Student: The target is an SRPBCC family protein from Actinomycetota, with this sequence: MNLSKFAVTIEINSNIEKVWQELTNWEAQSKWMLLTKVWSHRTTNHLGTKIFAFTGVAPQNFPITKRNAFPRLGILDEMEITEWLPPTFCKVVHTGKVIKGMGTFELVKISDQKIRFNWYEEIEAPTLVLALIRPGILLSVRFSLWRFARSVA

The starting design is a 63-residue minibinder: SDLPLSEKEVKLGKKSLKKMIKYIKKNADALKSGDSKKRIAIIYVIPVAVFLAIALKEHAKAQ

Structure prediction before any mutation:
């Protein structure tokens, strides 16, 4: 297992406050992320907030929780907020069994109605499969972030 | 832009998807066996291939 770095940058035609509000509405990520359900256990000051993302197939009327998320039905990503600097920066650590590493969301104000969003991940991955999956991950994330950008523009 | 992926990115995505599908077909027996290295590899490849396939299909609809 080696550390693998993934970075995608997009520009969003919106203001930083709106983008931050929509980006950090964790459960709403299910609207623009492919095949993903998101839930969270929020703290009062955001640090230590737990975020769960299940990517996979589940029955439409069966709510996904930590207890009923199975590896064979999909991948459960468990995260904890370790840095919180609204409206520009958030860092999480990946604390689950399948996905380990860290991720950051960074918003840079270009103008009042133009924001740069830097999505960044460092994930432990098998070296042998890395070259195979890397283009797929980057393109899938780019598509999901394009959907996000349209939703907040 | 109005399109989620460039023409170059779509071409790369289709090539990448084909490679991942070939890998899955070649190593599908690892899902049934006790070969932990191959099983772990397949666990990473399958969801990425599904994501990319959906992204490419949705991109085509957005054109």
């Amino acid at each position: 297992m080696n550390l693998s770095k993934f970075a995608v940058t997009i520009e969003i035609n919106s203001n930083i406050e709106k983008v931050w509000q929509e980006l950090t509405n964790w459960e709403a990520q299910s609207k623009w992320m492919l095949l993903t359900k998101v839930w969270s256990h929020r703290t009062t000051n955001h640090l230590g907030t737990k975020i769960f993302a299940f990517t996979g197939v589940a029955p439409q009327n069966f709510p996904i929780t930590k207890r009923n998320a199975f590896p064979r039905l999909g991948i459960l990503d468990e995260m904890e907020i370790t840095e919180w600097l609204p409206p520009t920066f958030c860092k999480v650590v990946h604390t689950g069994k399948v996905i380990k590493g860290m991720g950051t969301f960074e918003l840079v104000k270009i103008s009042d109605q133009k924001i740069r969003f830097n999505w960044y991940e460092e994930i432990e991955a098998p070296t042998l499969v890395l070259a195979l999956i890397r283009p797929g991950i980057l393109l899938s994330v780019r598509f999901s972030l394009w959907r996000f950008a349209r939703s907040v523009a | 832009s109005d399109l989620p992926l460039s023409e170059k990115e779509v071409k790369l995505g289709k090539k990448s998807l084909k490679k991942m599908i070939k890998y899955i077909k070649k190593n599908a027996d690892a899902l049934k066996s006790g070969d932990s290295k191959k099983r772990i590899a397949i666990i990473y490849v399958i969801p990425v291939a599904v994501f990319l396939a959906i992204a490419l299909k949705e991109h085509a609809k957005a054109q």

How does it sit?

Tutor: Every structure and outcome here is predicted rather than measured. In the binder's opening loop, Pro4 rests on target Phe143 and Trp146. Its first helix lies along target Leu132, Ile133, Pro135 and Leu139, with binder Glu9 forming a salt bridge to target Arg142. Its second helix crosses the same helical face and reaches target Leu34, Leu35, Thr55, Ile75 and Val98. This design is our first incumbent, the best so far, on which each mutant is built.

Student: In the model, does the binder substitution Pro4Trp tighten or loosen the complex?

Tutor: It loosens the modelled complex. Tryptophan keeps proline's partners, target Phe143 and Trp146, and adds Arg142, but binder Leu5 loses Arg142 and binder Leu12 loses target Leu139. The large ring may unsettle the packing nearby.

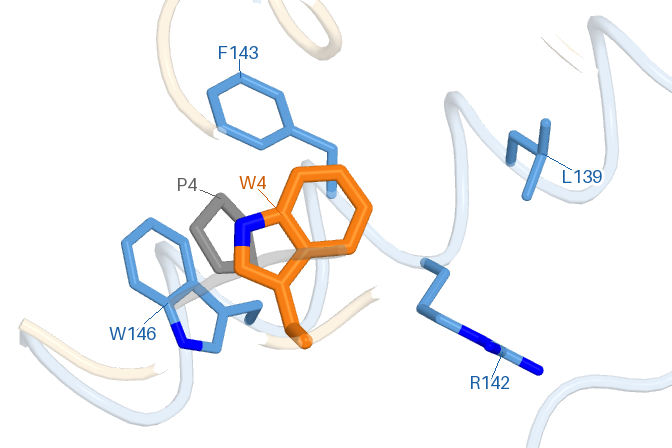
Pro4Trp near target Arg142, Phe143 and Trp146, with the old side chain gray, the new one orange and target residues blue. Dashes in these pictures mark polar contacts in a single prediction; the text counts only contacts that most of the models share.

Student: Is Phe51Tyr with Leu52Lys likely to gain or lose affinity?

Tutor: It is predicted to lose a great deal. In the incumbent's second helix, Phe51 touches target Thr55 and Leu52 touches target Leu139. The mutant cannot be placed reliably, so its contacts are unknown. Burying a lysine charge could be costly, but either substitution may be responsible.

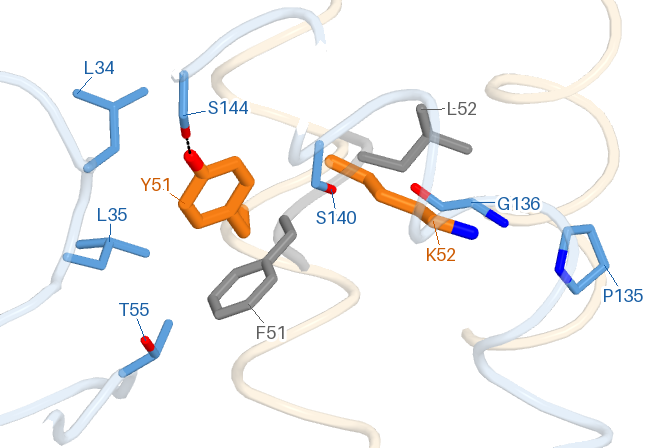
Phe51Tyr and Leu52Lys near target Leu34, Leu35, Thr55 and Ser140.

Student: Can Pro4Tyr be regarded as beneficial?

Tutor: No, it is predicted to be strongly detrimental. Tyrosine still meets target Phe143 and Trp146, while binder Leu5 again loses target Arg142. Proline restricts its own backbone, so it may hold this loop in a useful shape.

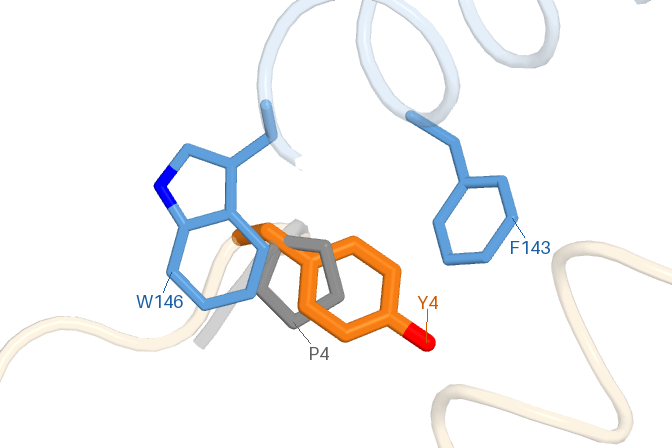
Pro4Tyr beside target Phe143 and Trp146.

Student: How would you rate Leu52Gly: helps, hurts or neutral?

Tutor: It hurts badly in the prediction. Leucine lies against target Leu139 and makes a backbone hydrogen bond to Ser140, whereas glycine hardly reaches either. Binder Leu5 and Leu56 pick up target Leu139, while binder Glu9 and Leu12 lose it. Glycine probably leaves a hollow and weakens the helix.

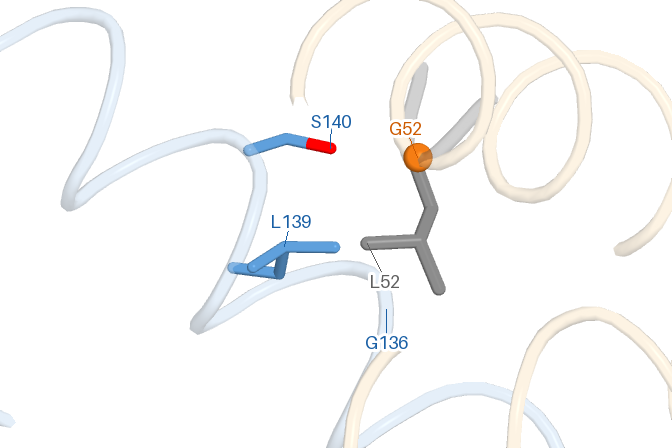
Leu52Gly beside target Gly136, Leu139 and Ser140.

Student: Does Leu52Gln with Glu58Tyr tighten or loosen the complex?

Tutor: It loosens the modelled complex considerably. Gln52 still touches target Leu139 but lacks the backbone hydrogen bond to Ser140, and Tyr58 meets target Phe143 as glutamate does. A polar amide may suit leucine's greasy site poorly, though the tyrosine could also contribute.

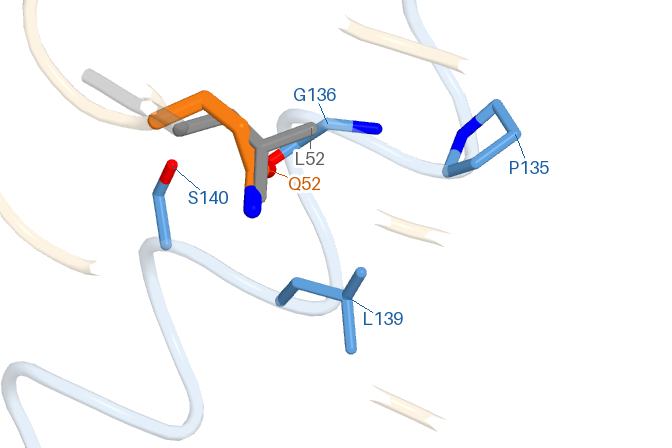
Leu52Gln near target Pro135, Gly136, Leu139 and Ser140.

Student: Should Pro4Leu gain or lose affinity?

Tutor: It is expected to lose affinity. Leucine retains target Phe143 and Trp146 and even adds a backbone hydrogen bond to Arg142, so the contacts don't explain the loss. Proline's rigidity remains a plausible reason. The starting design is still the incumbent.

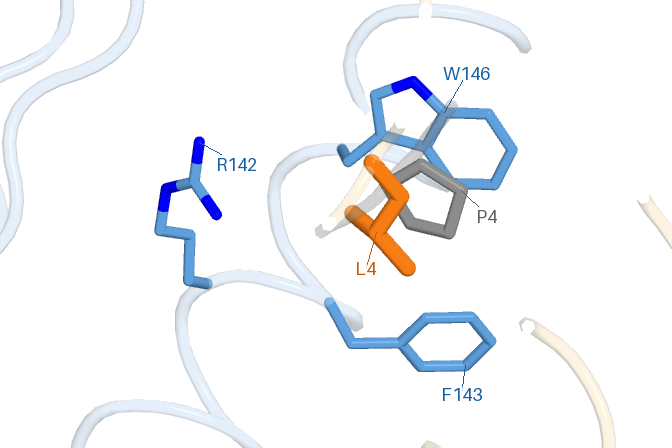
Pro4Leu beside target Arg142, Phe143 and Trp146.

Student: Is Tyr44Met with Ala55Val beneficial for engaging the target?

Tutor: Yes, it is predicted to be beneficial, and it becomes the incumbent. Both sit in the second helix. Tyr44 touches target Pro126 and hydrogen-bonds to the Val98 backbone, while flexible methionine instead nestles against target Val98, Ala125 and Ile133. Val55 keeps alanine's contact with target Phe143 and adds Ser140, and binder Leu52 gains target Gly136. Closer nonpolar packing may explain the gain, but neither substitution can claim it alone.

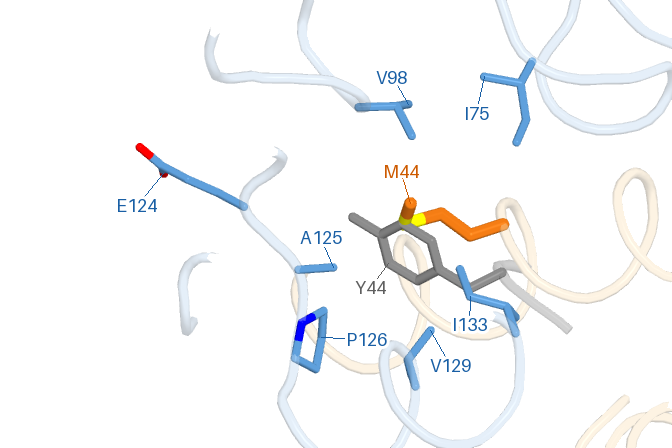
Tyr44Met among target Val98, Ala125, Pro126 and Ile133.

Student: Does Asp2Trp with Glu58Ala help, hurt or make no difference?

Tutor: It hurts predicted binding. In the binder's loop, aspartate only grazes target Trp146, and tryptophan only grazes Trp146 and Arg150. Ala58 keeps glutamate's contact with target Phe143, while binder Phe51 loses target Met33. These small shifts leave the cause unclear.

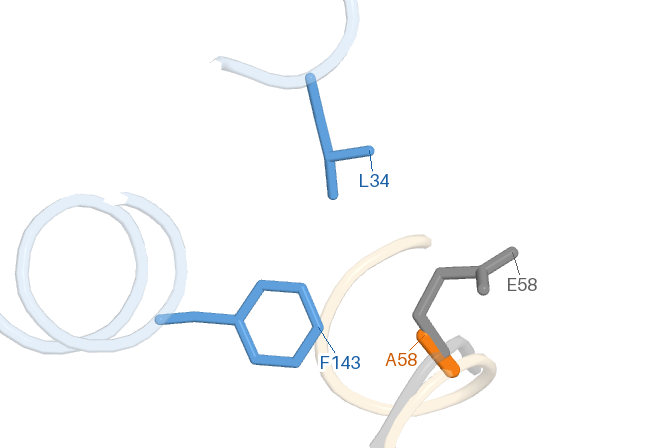
Glu58Ala near target Leu34 and Phe143.

Student: Does Pro47Val make the complex tighter or looser?

Tutor: Tighter in the model, so Val47 joins Met44 and Val55 in the incumbent. Proline touches target Gly74 and Ile75, while valine touches Thr55, Gly56 and Gly74 on the target's strands. Binder Ile40 gains target Val98 and binder Ile43 gains target Leu73 and Gly74, although binder Leu52 loses target Gly136. Proline lacks the amide hydrogen used in helical hydrogen bonds, so replacing it within the second helix may let that stretch settle against the target.

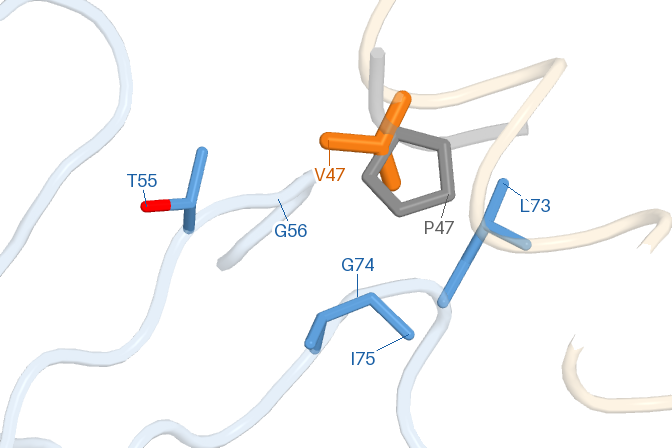
Pro47Val near target Thr55, Gly56, Gly74 and Ile75.

Student: Is Phe51Gln with Ala62Leu likely to gain or lose affinity?

Tutor: It is predicted to gain, and both substitutions are carried forward. In the preceding incumbent, Phe51 touches target Met33, Leu34, Leu35, Thr55 and Ser140. Glutamine keeps Leu35 and Ser140 and hydrogen-bonds to the Leu34 backbone. Near the binder's end, Ala62 has no lasting partner, while the longer leucine reaches target Trp146. Binder Leu12 and Val47 give up some packing. Either new interaction could account for the gain.

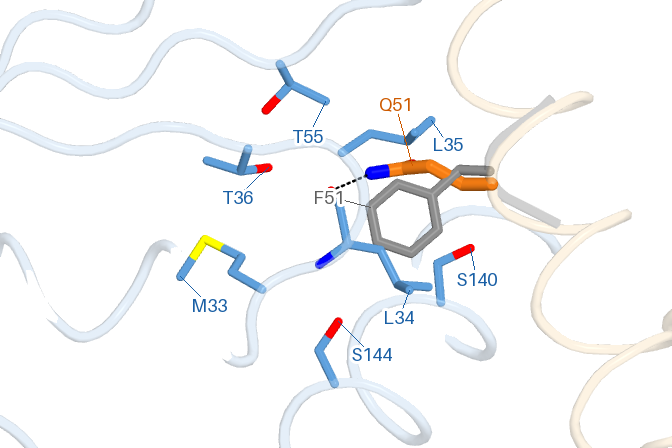
Phe51Gln among target Met33, Leu34, Leu35, Thr55 and Ser140.

Student: Can Gln51Thr be called beneficial?

Tutor: No, it is inconsequential in the prediction, so Gln51 stays. Threonine leans on target Leu34, without glutamine's hydrogen bond or its contacts with Leu35 and Ser140, and binder Ile54 also gains Leu34. That hydrogen bond therefore seems dispensable.

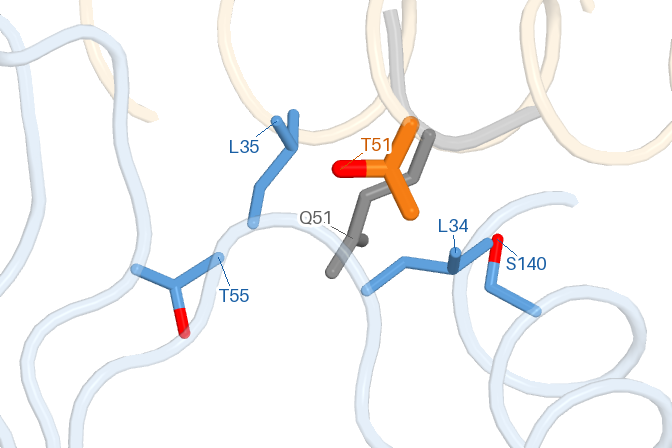
Gln51Thr near target Leu34, Leu35, Thr55 and Ser140.

Student: How do you rate Leu3Gly with Gln51Met?

Tutor: About neutral in the model. Binder position 3 only brushes target Trp146 with either residue. Met51 replaces the hydrogen bond with packing against target Leu34 and Thr55, keeping Leu35 and Ser140. This site appears to accept both polar and nonpolar side chains.

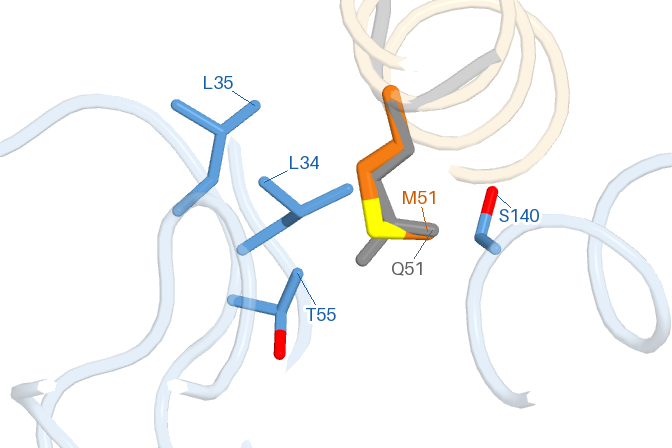
Gln51Met near target Leu34, Leu35, Thr55 and Ser140.

Student: Does Asp2Val with Ile43Ala tighten or loosen the complex?

Tutor: Neither; the modelled complex holds about as well. Binder position 2 stays at the fringe of target Trp146. Ile43 covers target Leu73, Gly74 and Ile75, which alanine scarcely reaches, and binder Met44 loses target Ile133. Visible contacts, it seems, are not always needed.

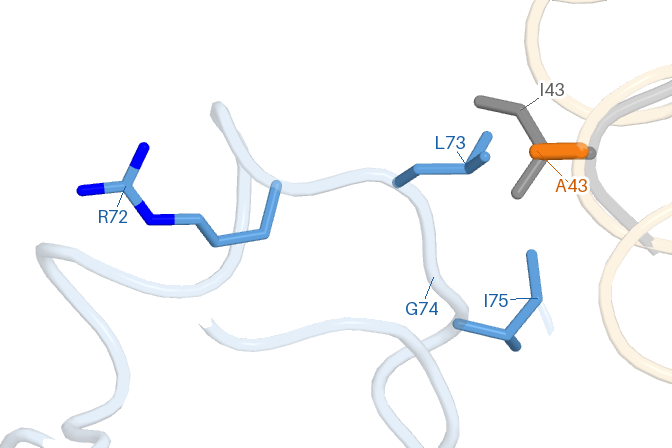
Ile43Ala beside target Leu73, Gly74 and Ile75.

Student: Would Glu9Gln with Ile40Thr gain or lose affinity?

Tutor: Likely neither; predicted affinity holds. Uncharged Gln9 keeps target Leu139 but loses the salt bridge to Arg142, and Thr40 touches target Val98 as isoleucine does. The salt bridge may be worth little, as is common where water competes for the charges.

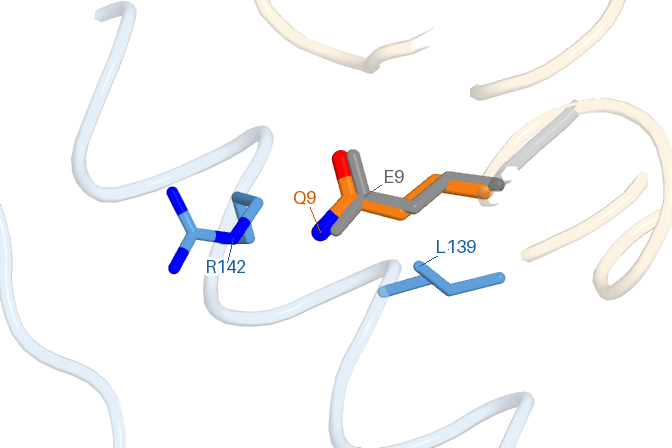
Glu9Gln beside target Leu139 and Arg142.

Student: Is Leu3Tyr with Val55Phe beneficial?

Tutor: No, it is predicted to be detrimental. Tyr3, like leucine, only skims target Trp146. Phe55 adds target Leu34 and Ser144 to valine's Ser140 and Phe143. Despite some gains elsewhere, binder Gln51 loses target Ser140 and binder Ser16 loses target Pro135. The ring may crowd its site, though its effect is not isolated.

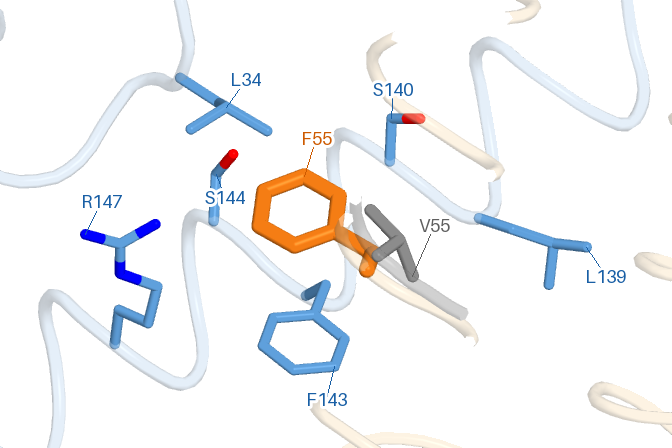
Val55Phe among target Leu34, Ser140, Phe143 and Ser144.

Student: Pro4Asn with Leu52Phe: helps, hurts or neutral?

Tutor: It hurts in the model. Asn4 gives up target Phe143 and Trp146 and hardly meets Arg142, while binder Leu3 takes over the two rings. Phe52 keeps target Leu139 and adds Gly136. The loss fits the other Pro4 substitutions, so phenylalanine cannot be judged separately.

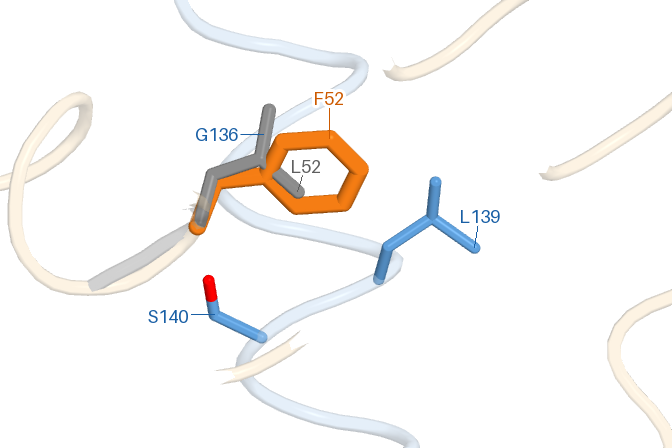
Leu52Phe beside target Gly136, Leu139 and Ser140.

Student: Does Ala41Leu tighten or loosen the complex?

Tutor: Neither; computed binding is about the same. This second-helix alanine is almost out of reach of target Val129, while leucine contacts both Pro126 and Val129. The added packing may be too peripheral to matter.

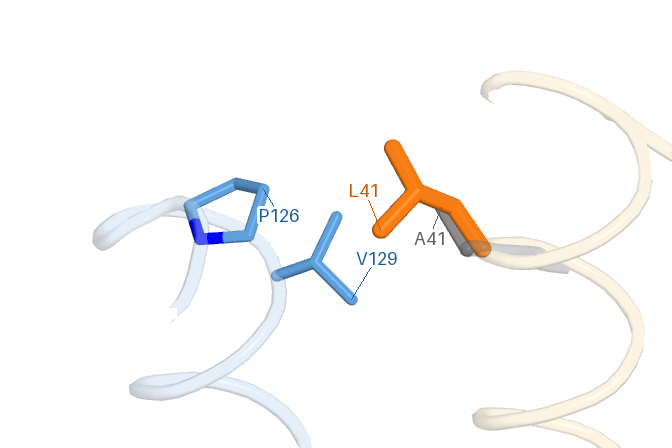
Ala41Leu beside target Pro126 and Val129.

Student: Is Met20Leu with Val47Ile likely to gain or lose affinity?

Tutor: Affinity is expected to hold. In the first helix, Leu20 covers target Leu132 and Ile133 as methionine does. Ile47 keeps valine's contact with target Thr55 and adds Gly56 and Gly74. Both substitutions preserve nonpolar character, which probably explains the tolerance.

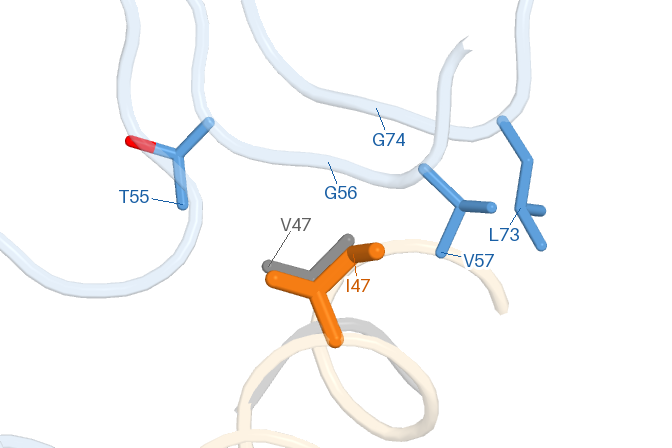
Val47Ile near target Thr55, Gly56 and Gly74.

Student: Can Ile46Met be regarded as beneficial?

Tutor: No, it is predicted to be inconsequential. At this second-helix position, both side chains only graze target Leu73, so there is probably little to gain or lose.

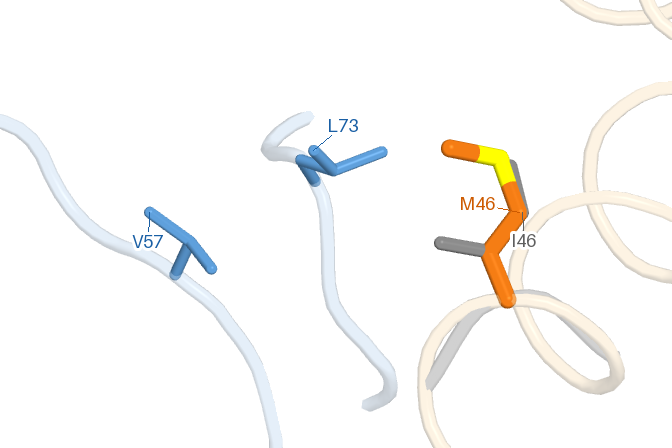
Ile46Met near target Val57 and Leu73.

Student: Which design is best overall?

Tutor: The incumbent carrying Tyr44Met, Pro47Val, Phe51Gln, Ala55Val and Ala62Leu. It is predicted to bind far better than the start, with a confidently modelled interface.

Its sequence is: SDLPLSEKEVKLGKKSLKKMIKYIKKNADALKSGDSKKRIAIIMVIVVAVQLAIVLKEHAKLQ

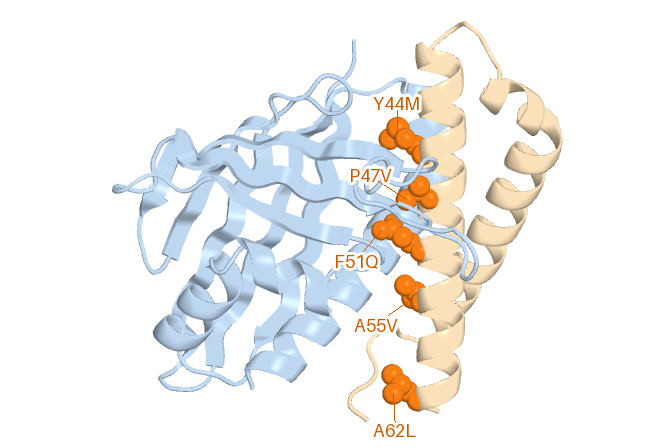
The whole final complex, with the target pale blue, the binder pale orange and the side chains that differ from the start as orange spheres.

Student: What does this target want from a binder?

Tutor: The predictions favor a largely nonpolar surface along the target's helix from Leu132 to Trp146. Binder Met20, Tyr23, Val45 and Val48 cover one end, Leu52 the middle, and Pro4, Val55 and Leu62 the aromatic end.

Single substitutions give the clearest preferences: proline at binder position 4, leucine over glycine at 52, and valine over proline at 47, where isoleucine also appears acceptable. Paired substitutions favor methionine at 44 with valine at 55, and leucine at 62 with glutamine at 51, although threonine or methionine serves about as well at 51. Positions 9, 40, 41, 43 and 46 tolerate the alternatives tried.

The predictions argue against bulky replacements for Pro4 and against glycine at 52. Less certainly, they disfavor polar or charged side chains at 52, a large ring at 55, and replacing Glu58. They seem to reward a suitable backbone and side chains that fit, since extra contacts alone often bring no predicted gain.